Student: What surface does this minibinder cover on its target, a bacterial cysteine methyltransferase?

The target sequence: MSAAGKKRVQRIRDVVARIPLGKVASYGIVADLAGYPRHARFVGRALGESSDGRSVPWHRVINAQGRIAFPRDSECFAEQSQRLSSEGVTVVAGRIDMTEFSWQPSLDEMLWGPDPVAF

The starting binder: SEDSDRRIRQYFFLMNFINYLRDRRRNGGAEDENGDGDYTPEEVAEMLERMARLLREDPEFRRMFRALL

Here is the predicted structure of the unmutated complex.
């Protein structure tokens, strides 16, 4: 993987790592915060890469519709549901109430996080 | 666990592969607006090698693969 690709993976993983326990963020929002607007696919790509041995809270990332992206009969769906439920996030038929559980980073976090928001 | 994390990474990898193929078909093989974020030929080769290894060696991955097709 190229040096640019490694940097992208690290930026995205850093954003995912900042999602608080009990909150969720969409793939699109994670991409936006990592400096890659309109490139939500980079988030799934980064979560599928071999890590440097560090775990990130991938279970806090959901699709824009507030749903778990894995097929409902998959082990991965069950694992994500279990991890979210253990953190107090209500999951009903794979759906999360984004009004209640969506992560809204503070302005300071957006400005002083791993990569500042581009103006 | 590490076994759970490994399976999650494999699922994301599989979804990425499927989405890459769907995007290529929808776009007629064209790059996105500025070419940013496309896989290089070398990255595609690495994806294909990883896919082939997992299909040969991992029955659980094969099940996931069939479920997404």

Tutor: It covers a hydrophobic patch formed by helices and loops, flanked by arginines and glutamates. The binder's first helix lies across target Tyr27, Leu47, Trp58 and Phe70. All the structures and binding effects here come from computation, not experiment.

Student: The first round mutates the binder with Ser1Ala, Asp5Tyr, Arg50Ala and Glu60Leu. What do those residues touch?

Tutor: Ser1 has no stable partner, Asp5 pairs with target Arg83, Arg50 hydrogen-bonds to the target's Gly48 backbone, and Glu60 sits near target Glu75. Predicted affinity falls. No reliable pose emerges, so blaming the removal of polar contacts is only a guess.

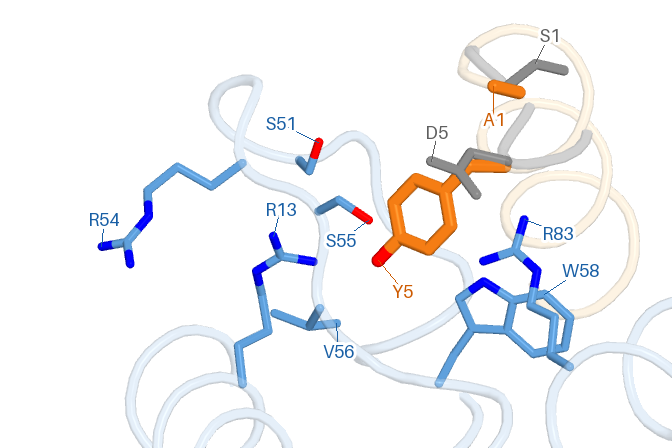
Asp5Tyr and Ser1Ala are overlaid on the earlier pose near target Trp58 and Arg83, with old side chains gray, new ones orange and target residues blue. Each close-up shows one of several predicted models, with close polar atoms joined by dashes; the description keeps to bonds found in a majority of the models.

Student: What about Asn16Trp and Gly37Asn?

Tutor: Both original residues contact target Arg45, Gly37 through its backbone. Predicted affinity holds steady. Trp16 lies against target Arg41, Gly44 and Arg45, while Asn37 loses the hydrogen bond, so gain and loss may cancel. The starting design remains the current lead.

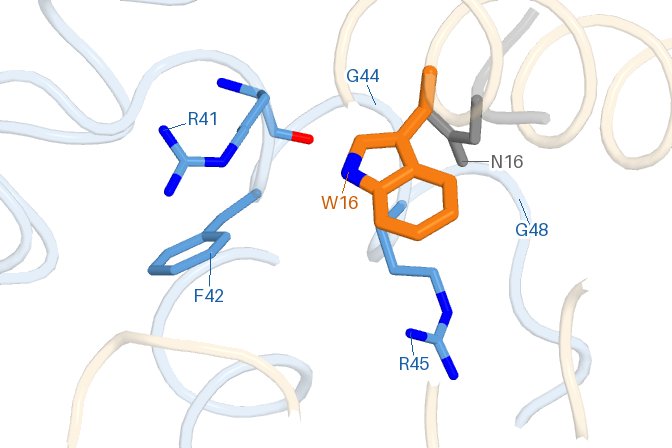
Asn16Trp is shown with target Arg41, Gly44 and Arg45.

Student: And Ser4Leu with Tyr11Gly, in the first helix?

Tutor: Ser4 grazes target Glu79 and Arg83, while Tyr11 rests on target Phe70, Pro71 and Cys76. The variant is predicted to bind far more tightly and becomes the current lead. Leu4 and Ile8 now meet target Glu79, and binder Glu43 pairs with target Arg45. Gly11 makes little contact, but removing the ring may let the helix settle better. Neither mutation can be credited alone.

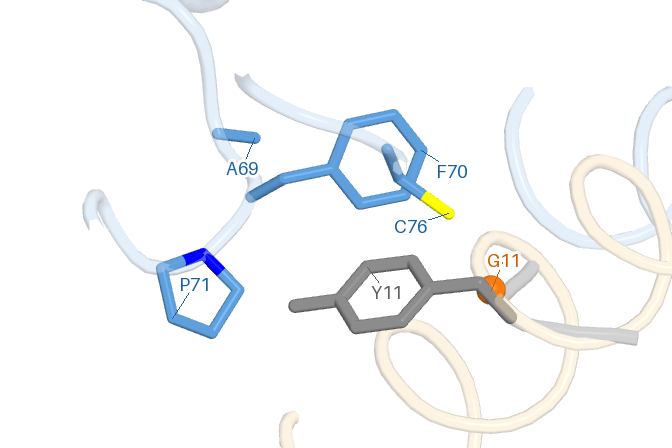
Tyr11Gly appears beside target Phe70, Pro71 and Cys76.

Student: How do Leu4Trp, Asn34Lys, Glu43Asp and Arg50Phe fare?

Tutor: Leu4, Glu43 and Arg50 contact target Glu79, Arg45 and Gly48 respectively, and Asn34 brushes target Arg41. Predicted affinity falls sharply. Asp43 keeps the salt bridge, but Phe50 loses the hydrogen bond, and bulky Trp4 may be what parts binder Ile8 from target Glu79.

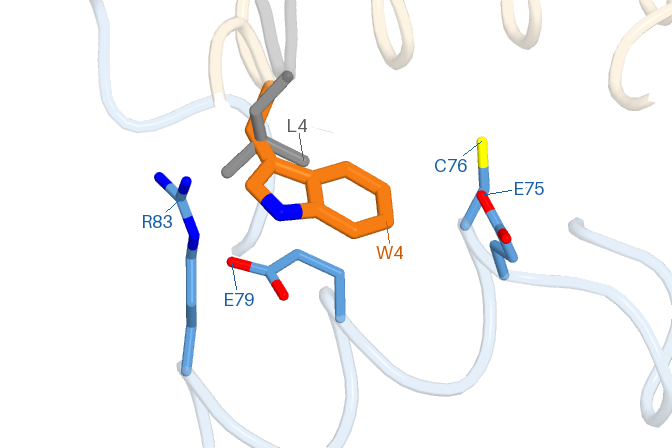
Leu4Trp is drawn with target Glu75 and Glu79.

Student: What happens with Ile8Arg and Glu43Leu?

Tutor: Ile8 nestles against target Trp58, Cys76 and Glu79, and Glu43 pairs with target Arg45. This is a much poorer predicted binder, with no dependable pose. Burying a charge and removing a salt bridge could each be responsible.

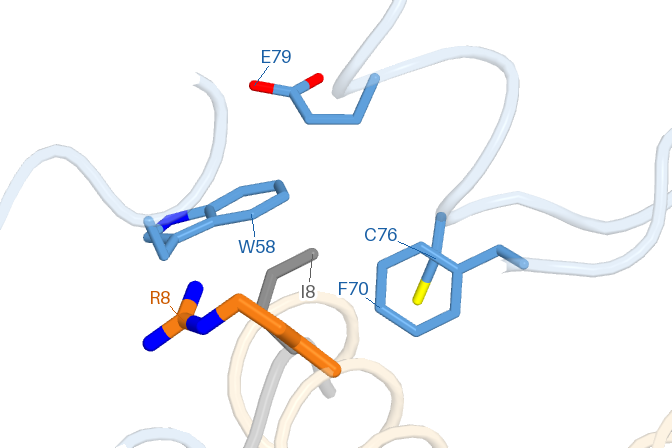
Ile8Arg is shown among target Trp58, Cys76 and Glu79.

Student: And Phe12Trp with Arg63Leu?

Tutor: Phe12 sits among target Tyr27, Leu47, Trp58 and Phe70, whereas Arg63, in the third helix, skims target Asp73 and Glu75. The variant roughly matches the current lead in silico and is not kept. Trp12 retains those contacts and adds target Val61, suggesting room for a larger aromatic ring. Leu63 makes no lasting contact.

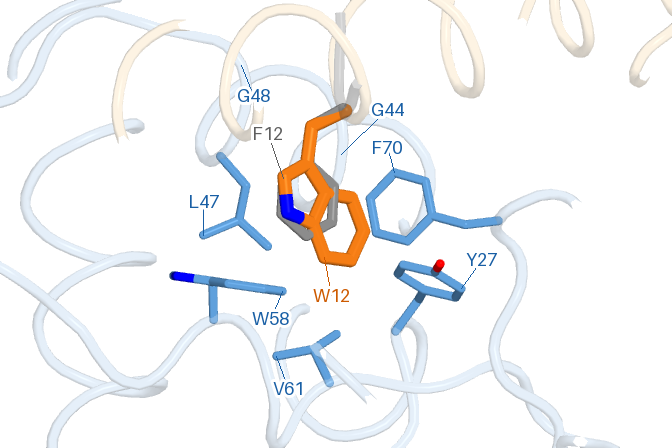
Phe12Trp appears with target Tyr27, Leu47, Trp58, Val61 and Phe70.

Student: The next round combines Leu4Ile, Arg7Glu, Asn16Tyr and Arg50His. What follows?

Tutor: On the target, Leu4 touches Glu79, Arg7 grazes Glu75 and Cys76, Asn16 meets Gly44 and Arg45, and Arg50 bonds to Gly48. The combination underperforms badly in silico. Ile4 and Tyr16 preserve their packing, so the likelier causes are Glu7 repelling target Glu75 and His50 losing the backbone bond.

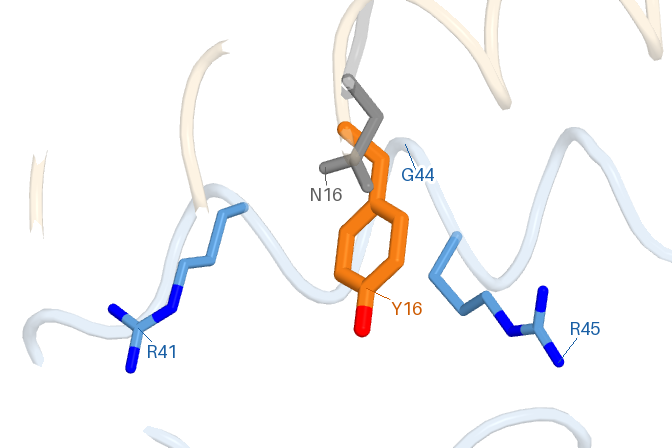
Asn16Tyr is drawn beside target Arg41, Gly44 and Arg45.

Student: What about Ile8Leu and Asn16Gln?

Tutor: Ile8 contacts target Trp58, Cys76 and Glu79, and Asn16 contacts target Gly44 and Arg45. Predicted affinity hardly moves, so the current lead stays. Leu8 gives up target Glu79 while Gln16 adds target Arg41. Both mutations conserve their chemistry, which probably explains the tolerance.

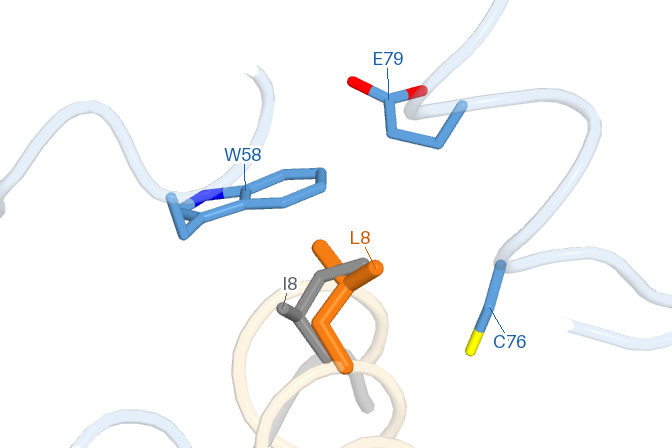
Ile8Leu is shown with target Trp58, Cys76 and Glu79.

Student: And Arg7Lys with Phe12Asn?

Tutor: Arg7 lies at the fringe near target Glu75, and Phe12 fills the hydrophobic patch. This design is predicted to bind more weakly. Lys7 pairs with target Glu75 and Asn12 bonds to the target's Leu47 backbone, but these polar gains apparently cannot replace aromatic packing against target Tyr27 and Trp58.

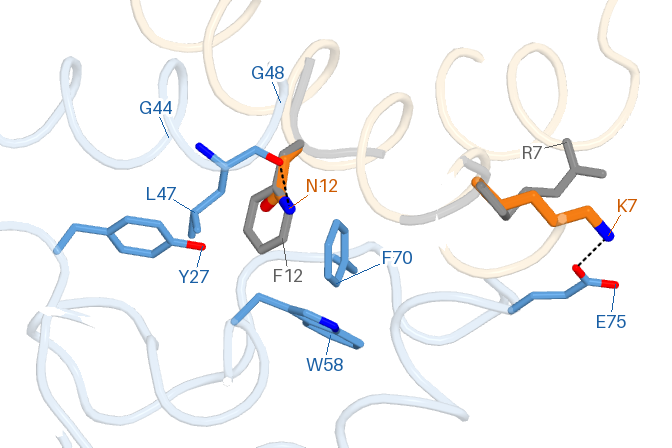
Phe12Asn and Arg7Lys appear with target Tyr27, Leu47, Trp58 and Glu75.

Student: How about Met15Asp and Arg50Glu?

Tutor: Met15 covers target Ala69 and Phe70, and Arg50 bonds to target Gly48. Predicted affinity falls. Asp15 scarcely reaches the target and Glu50 has no stable partner. New salt bridges form elsewhere, but seemingly do not make up for these losses.

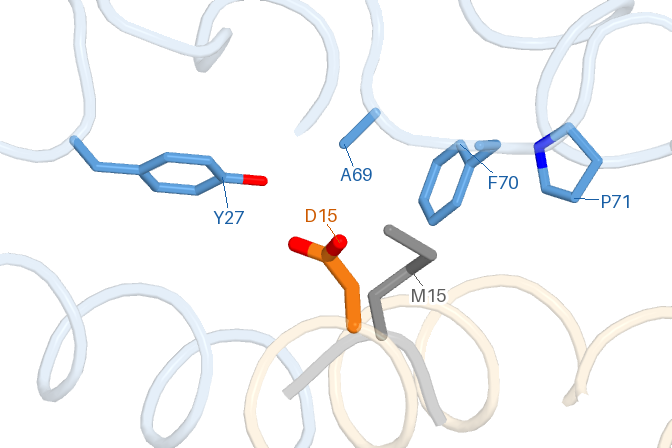
Met15Asp is drawn near target Tyr27, Ala69 and Phe70.

Student: What do Met15Ile and Asn19Asp do?

Tutor: Met15 lies on target Ala69 and Phe70, while Asn19, a helical turn along, has no regular contact. Predicted affinity rises, and both mutations carry forward. Ile15 keeps the hydrophobic packing, Asp19 forms a salt bridge with target Arg41, and binder Asn16 and Tyr20 also close against that arginine. The added charge pairing plausibly helps, though it is not tested alone.

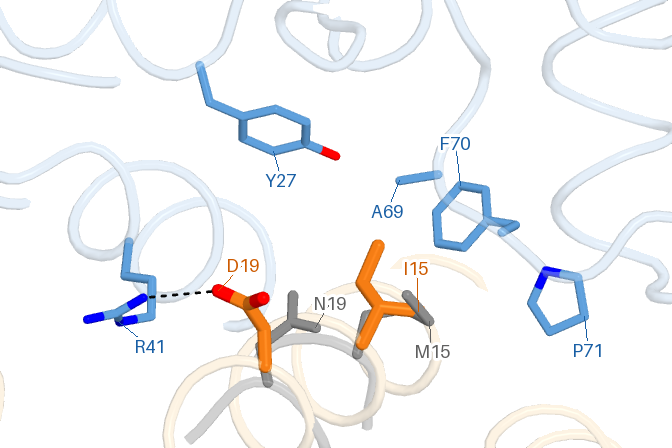
Met15Ile and Asn19Asp are shown with target Arg41, Ala69 and Phe70.

Student: And Arg25Ala, Asn34Glu, Asp38Glu and Tyr39Phe?

Tutor: Arg25 has no steady partner. In the binder's loop, Asn34 brushes target Arg38 and His39, Asp38 pairs with target Arg41, and Tyr39 leans on target Arg45. The variant outperforms the current lead in silico and replaces it. Glu38 keeps the salt bridge and adds target Phe42, while Phe39 spreads across target Arg41, Phe42 and Arg45. Binder Glu43 and Glu46 gain salt bridges to target Arg8 and Arg45 respectively. Ala25 and Glu34 make no lasting contact, so a closer fit at positions 38 and 39 seems the likelier explanation.

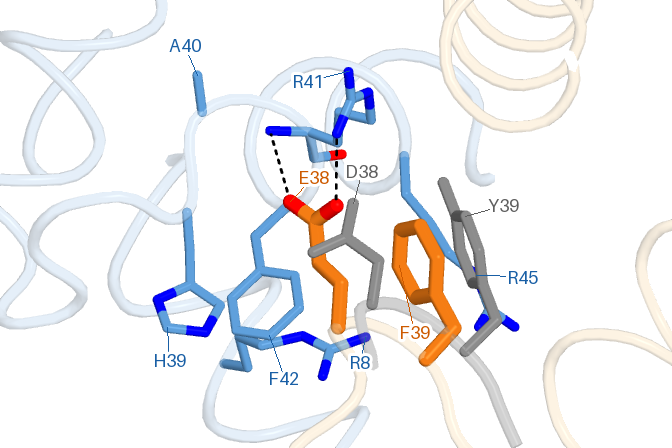
Asp38Glu and Tyr39Phe appear beside target Arg41, Phe42 and Arg45.

Student: What comes of Ile15Glu with Asn16Val?

Tutor: Ile15 covers target Ala69 and Phe70. Asn16 touches target Gly44 and bonds to the target's Arg41 backbone. Predicted affinity falls steeply. Glu15 loses target Phe70, and Val16 keeps its packing without the hydrogen bond. A carboxylate probably suits the nonpolar spot at position 15 poorly.

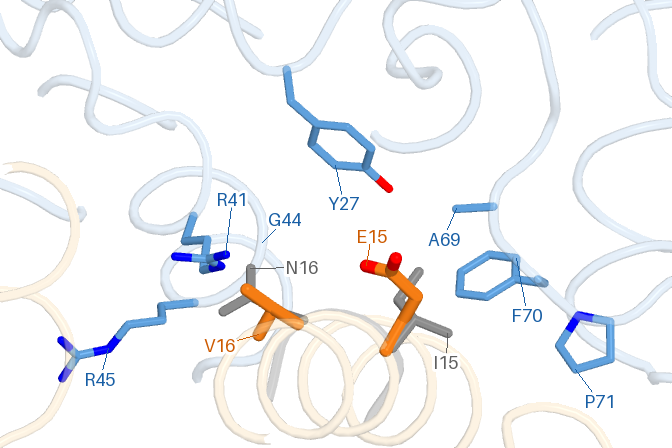
Ile15Glu and Asn16Val are drawn with target Arg41, Gly44, Ala69 and Phe70.

Student: And the round with Asn16Asp, Glu31Pro, Phe39Tyr and Glu60Asp?

Tutor: Asn16 and Phe39 both engage target Arg41, Glu31 has no stable contact, and Glu60 sits near target Glu75. The result is predicted to bind far more weakly. Asp16 and Tyr39 now bond to target Arg45, while binder Asp19 and Glu38 lose their salt bridges to target Arg41. Disrupting that network may be the cost.

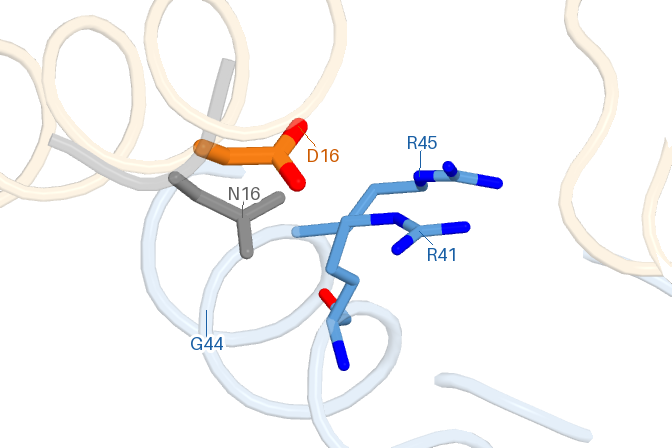
Asn16Asp is shown near target Arg41, Gly44 and Arg45.

Student: What about Gly11Ala and Phe12Pro?

Tutor: Gly11 only skims target Phe70 and Cys76, while Phe12 occupies the hydrophobic patch. This is a far poorer predicted binder, and its pose is uncertain. Proline removes the aromatic ring and probably distorts the helix, so little can be concluded about Ala11.

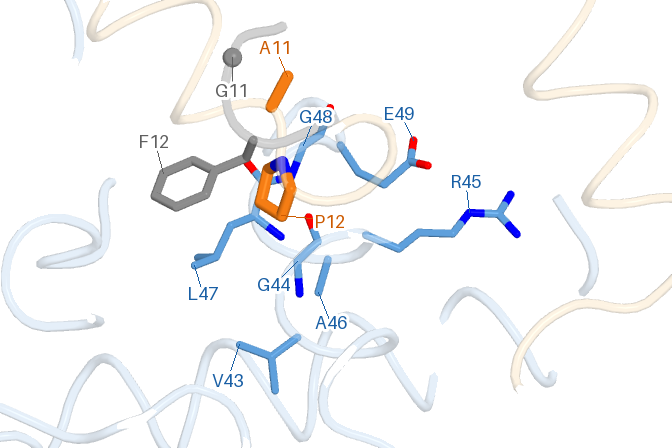
Phe12Pro and Gly11Ala are overlaid on the earlier pose near target Gly44, Leu47 and Gly48.

Student: How do Leu4Val and Leu68Asp compare?

Tutor: Leu4 touches target Glu79, and Leu68, in the third helix, rests on target Pro71. The pair underperforms in silico. Val4 keeps its contact, but Asp68 hardly reaches the proline, whose ring presumably prefers a nonpolar neighbor. Salt bridges to target Arg41 also disappear, for no obvious reason.

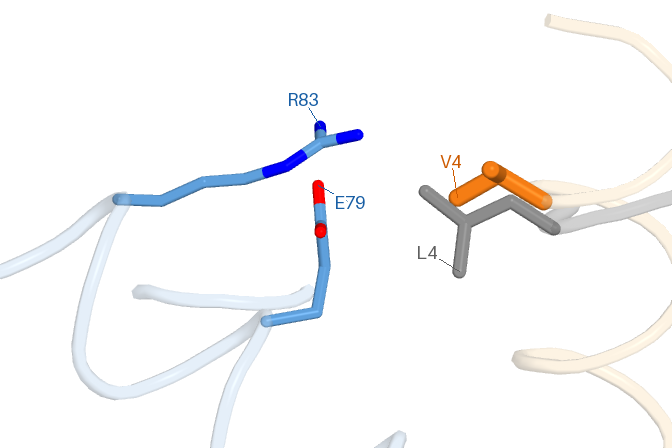
Leu4Val appears with target Glu79 and Arg83.

Student: And Ile15Leu with Asn16Val?

Tutor: Ile15 again starts on target Ala69 and Phe70, and Asn16 on target Arg41 and Gly44. Predicted affinity is essentially unchanged, and the current lead stands. Both replacements keep that packing. Val16 also accompanies Ile15Glu in the earlier round, so the comparison points to glutamate as the cause of that steep fall.

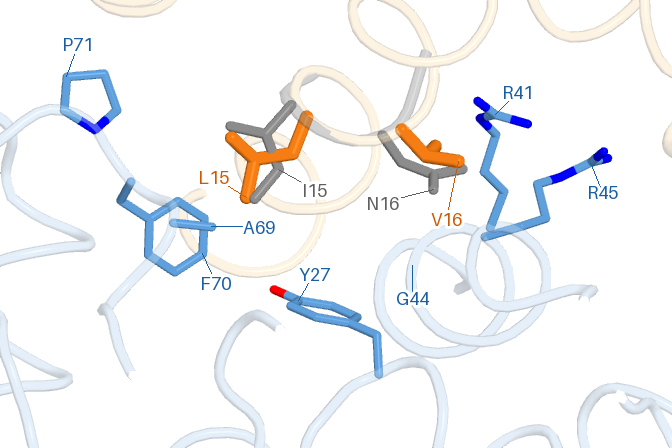
Ile15Leu and Asn16Val are drawn with target Arg41, Gly44, Ala69 and Phe70.

Student: What happens with Ile15Val and Tyr20Lys?

Tutor: Ile15 contacts target Ala69 and Phe70, and Tyr20 lies against target Arg41. Predicted affinity falls a long way. Val15 keeps both partners, but Lys20 loses contact, and binder Asp19 and Glu38 no longer pair with target Arg41. A positive charge in place of the ring may unsettle that cluster.

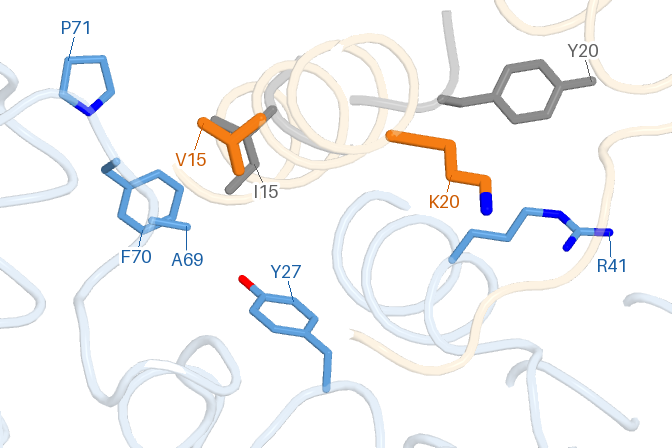
Ile15Val and Tyr20Lys are shown with target Arg41, Ala69 and Phe70.

Student: Which design is best overall?

Tutor: The one carrying Ser4Leu, Tyr11Gly, Met15Ile, Asn19Asp, Arg25Ala, Asn34Glu, Asp38Glu and Tyr39Phe. It is a far better predicted binder than the start, with a confidently modelled interface.

Its sequence: SEDLDRRIRQGFFLINFIDYLRDRARNGGAEDEEGDGEFTPEEVAEMLERMARLLREDPEFRRMFRALL

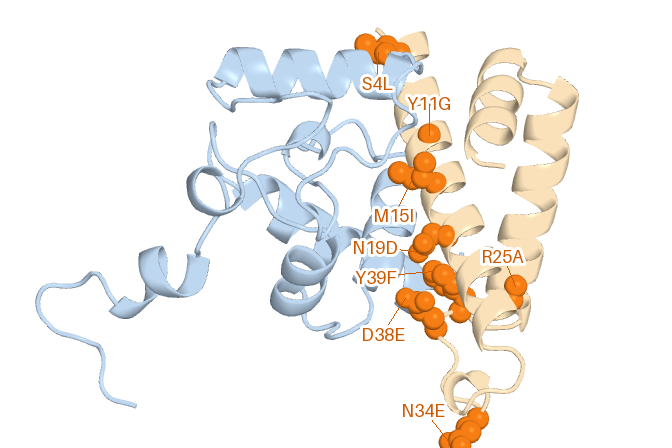
The final complex shows the target in pale blue and the binder in pale orange, with side chains that differ from the start as orange spheres.

Student: So what does this target want from a binder?

Tutor: The predictions favor a first helix with a hydrophobic face: isoleucine or leucine at 8 against target Trp58, phenylalanine or tryptophan at 12 in the central patch, and isoleucine or leucine at 15 over target Ala69 and Phe70. Leucine at 4 and glycine at 11 are favored as a pair.

They also favor surrounding the target's arginines with acids and aromatic rings. Binder Asp19, Tyr20, Asp23, Glu38 and Phe39 gather around target Arg41, while binder Phe39, Glu43 and Glu46 engage target Arg45. Binder position 16 tolerates several neutral side chains. Binder Arg50 seems worth keeping, since every variant replacing it underperforms in silico, though always alongside other mutations.

With the same caution about combined mutations, the predictions argue against charged or polar residues at binder positions 8, 12 and 15, proline in the first helix, acids at 7, 16 or 68, and lysine at 20.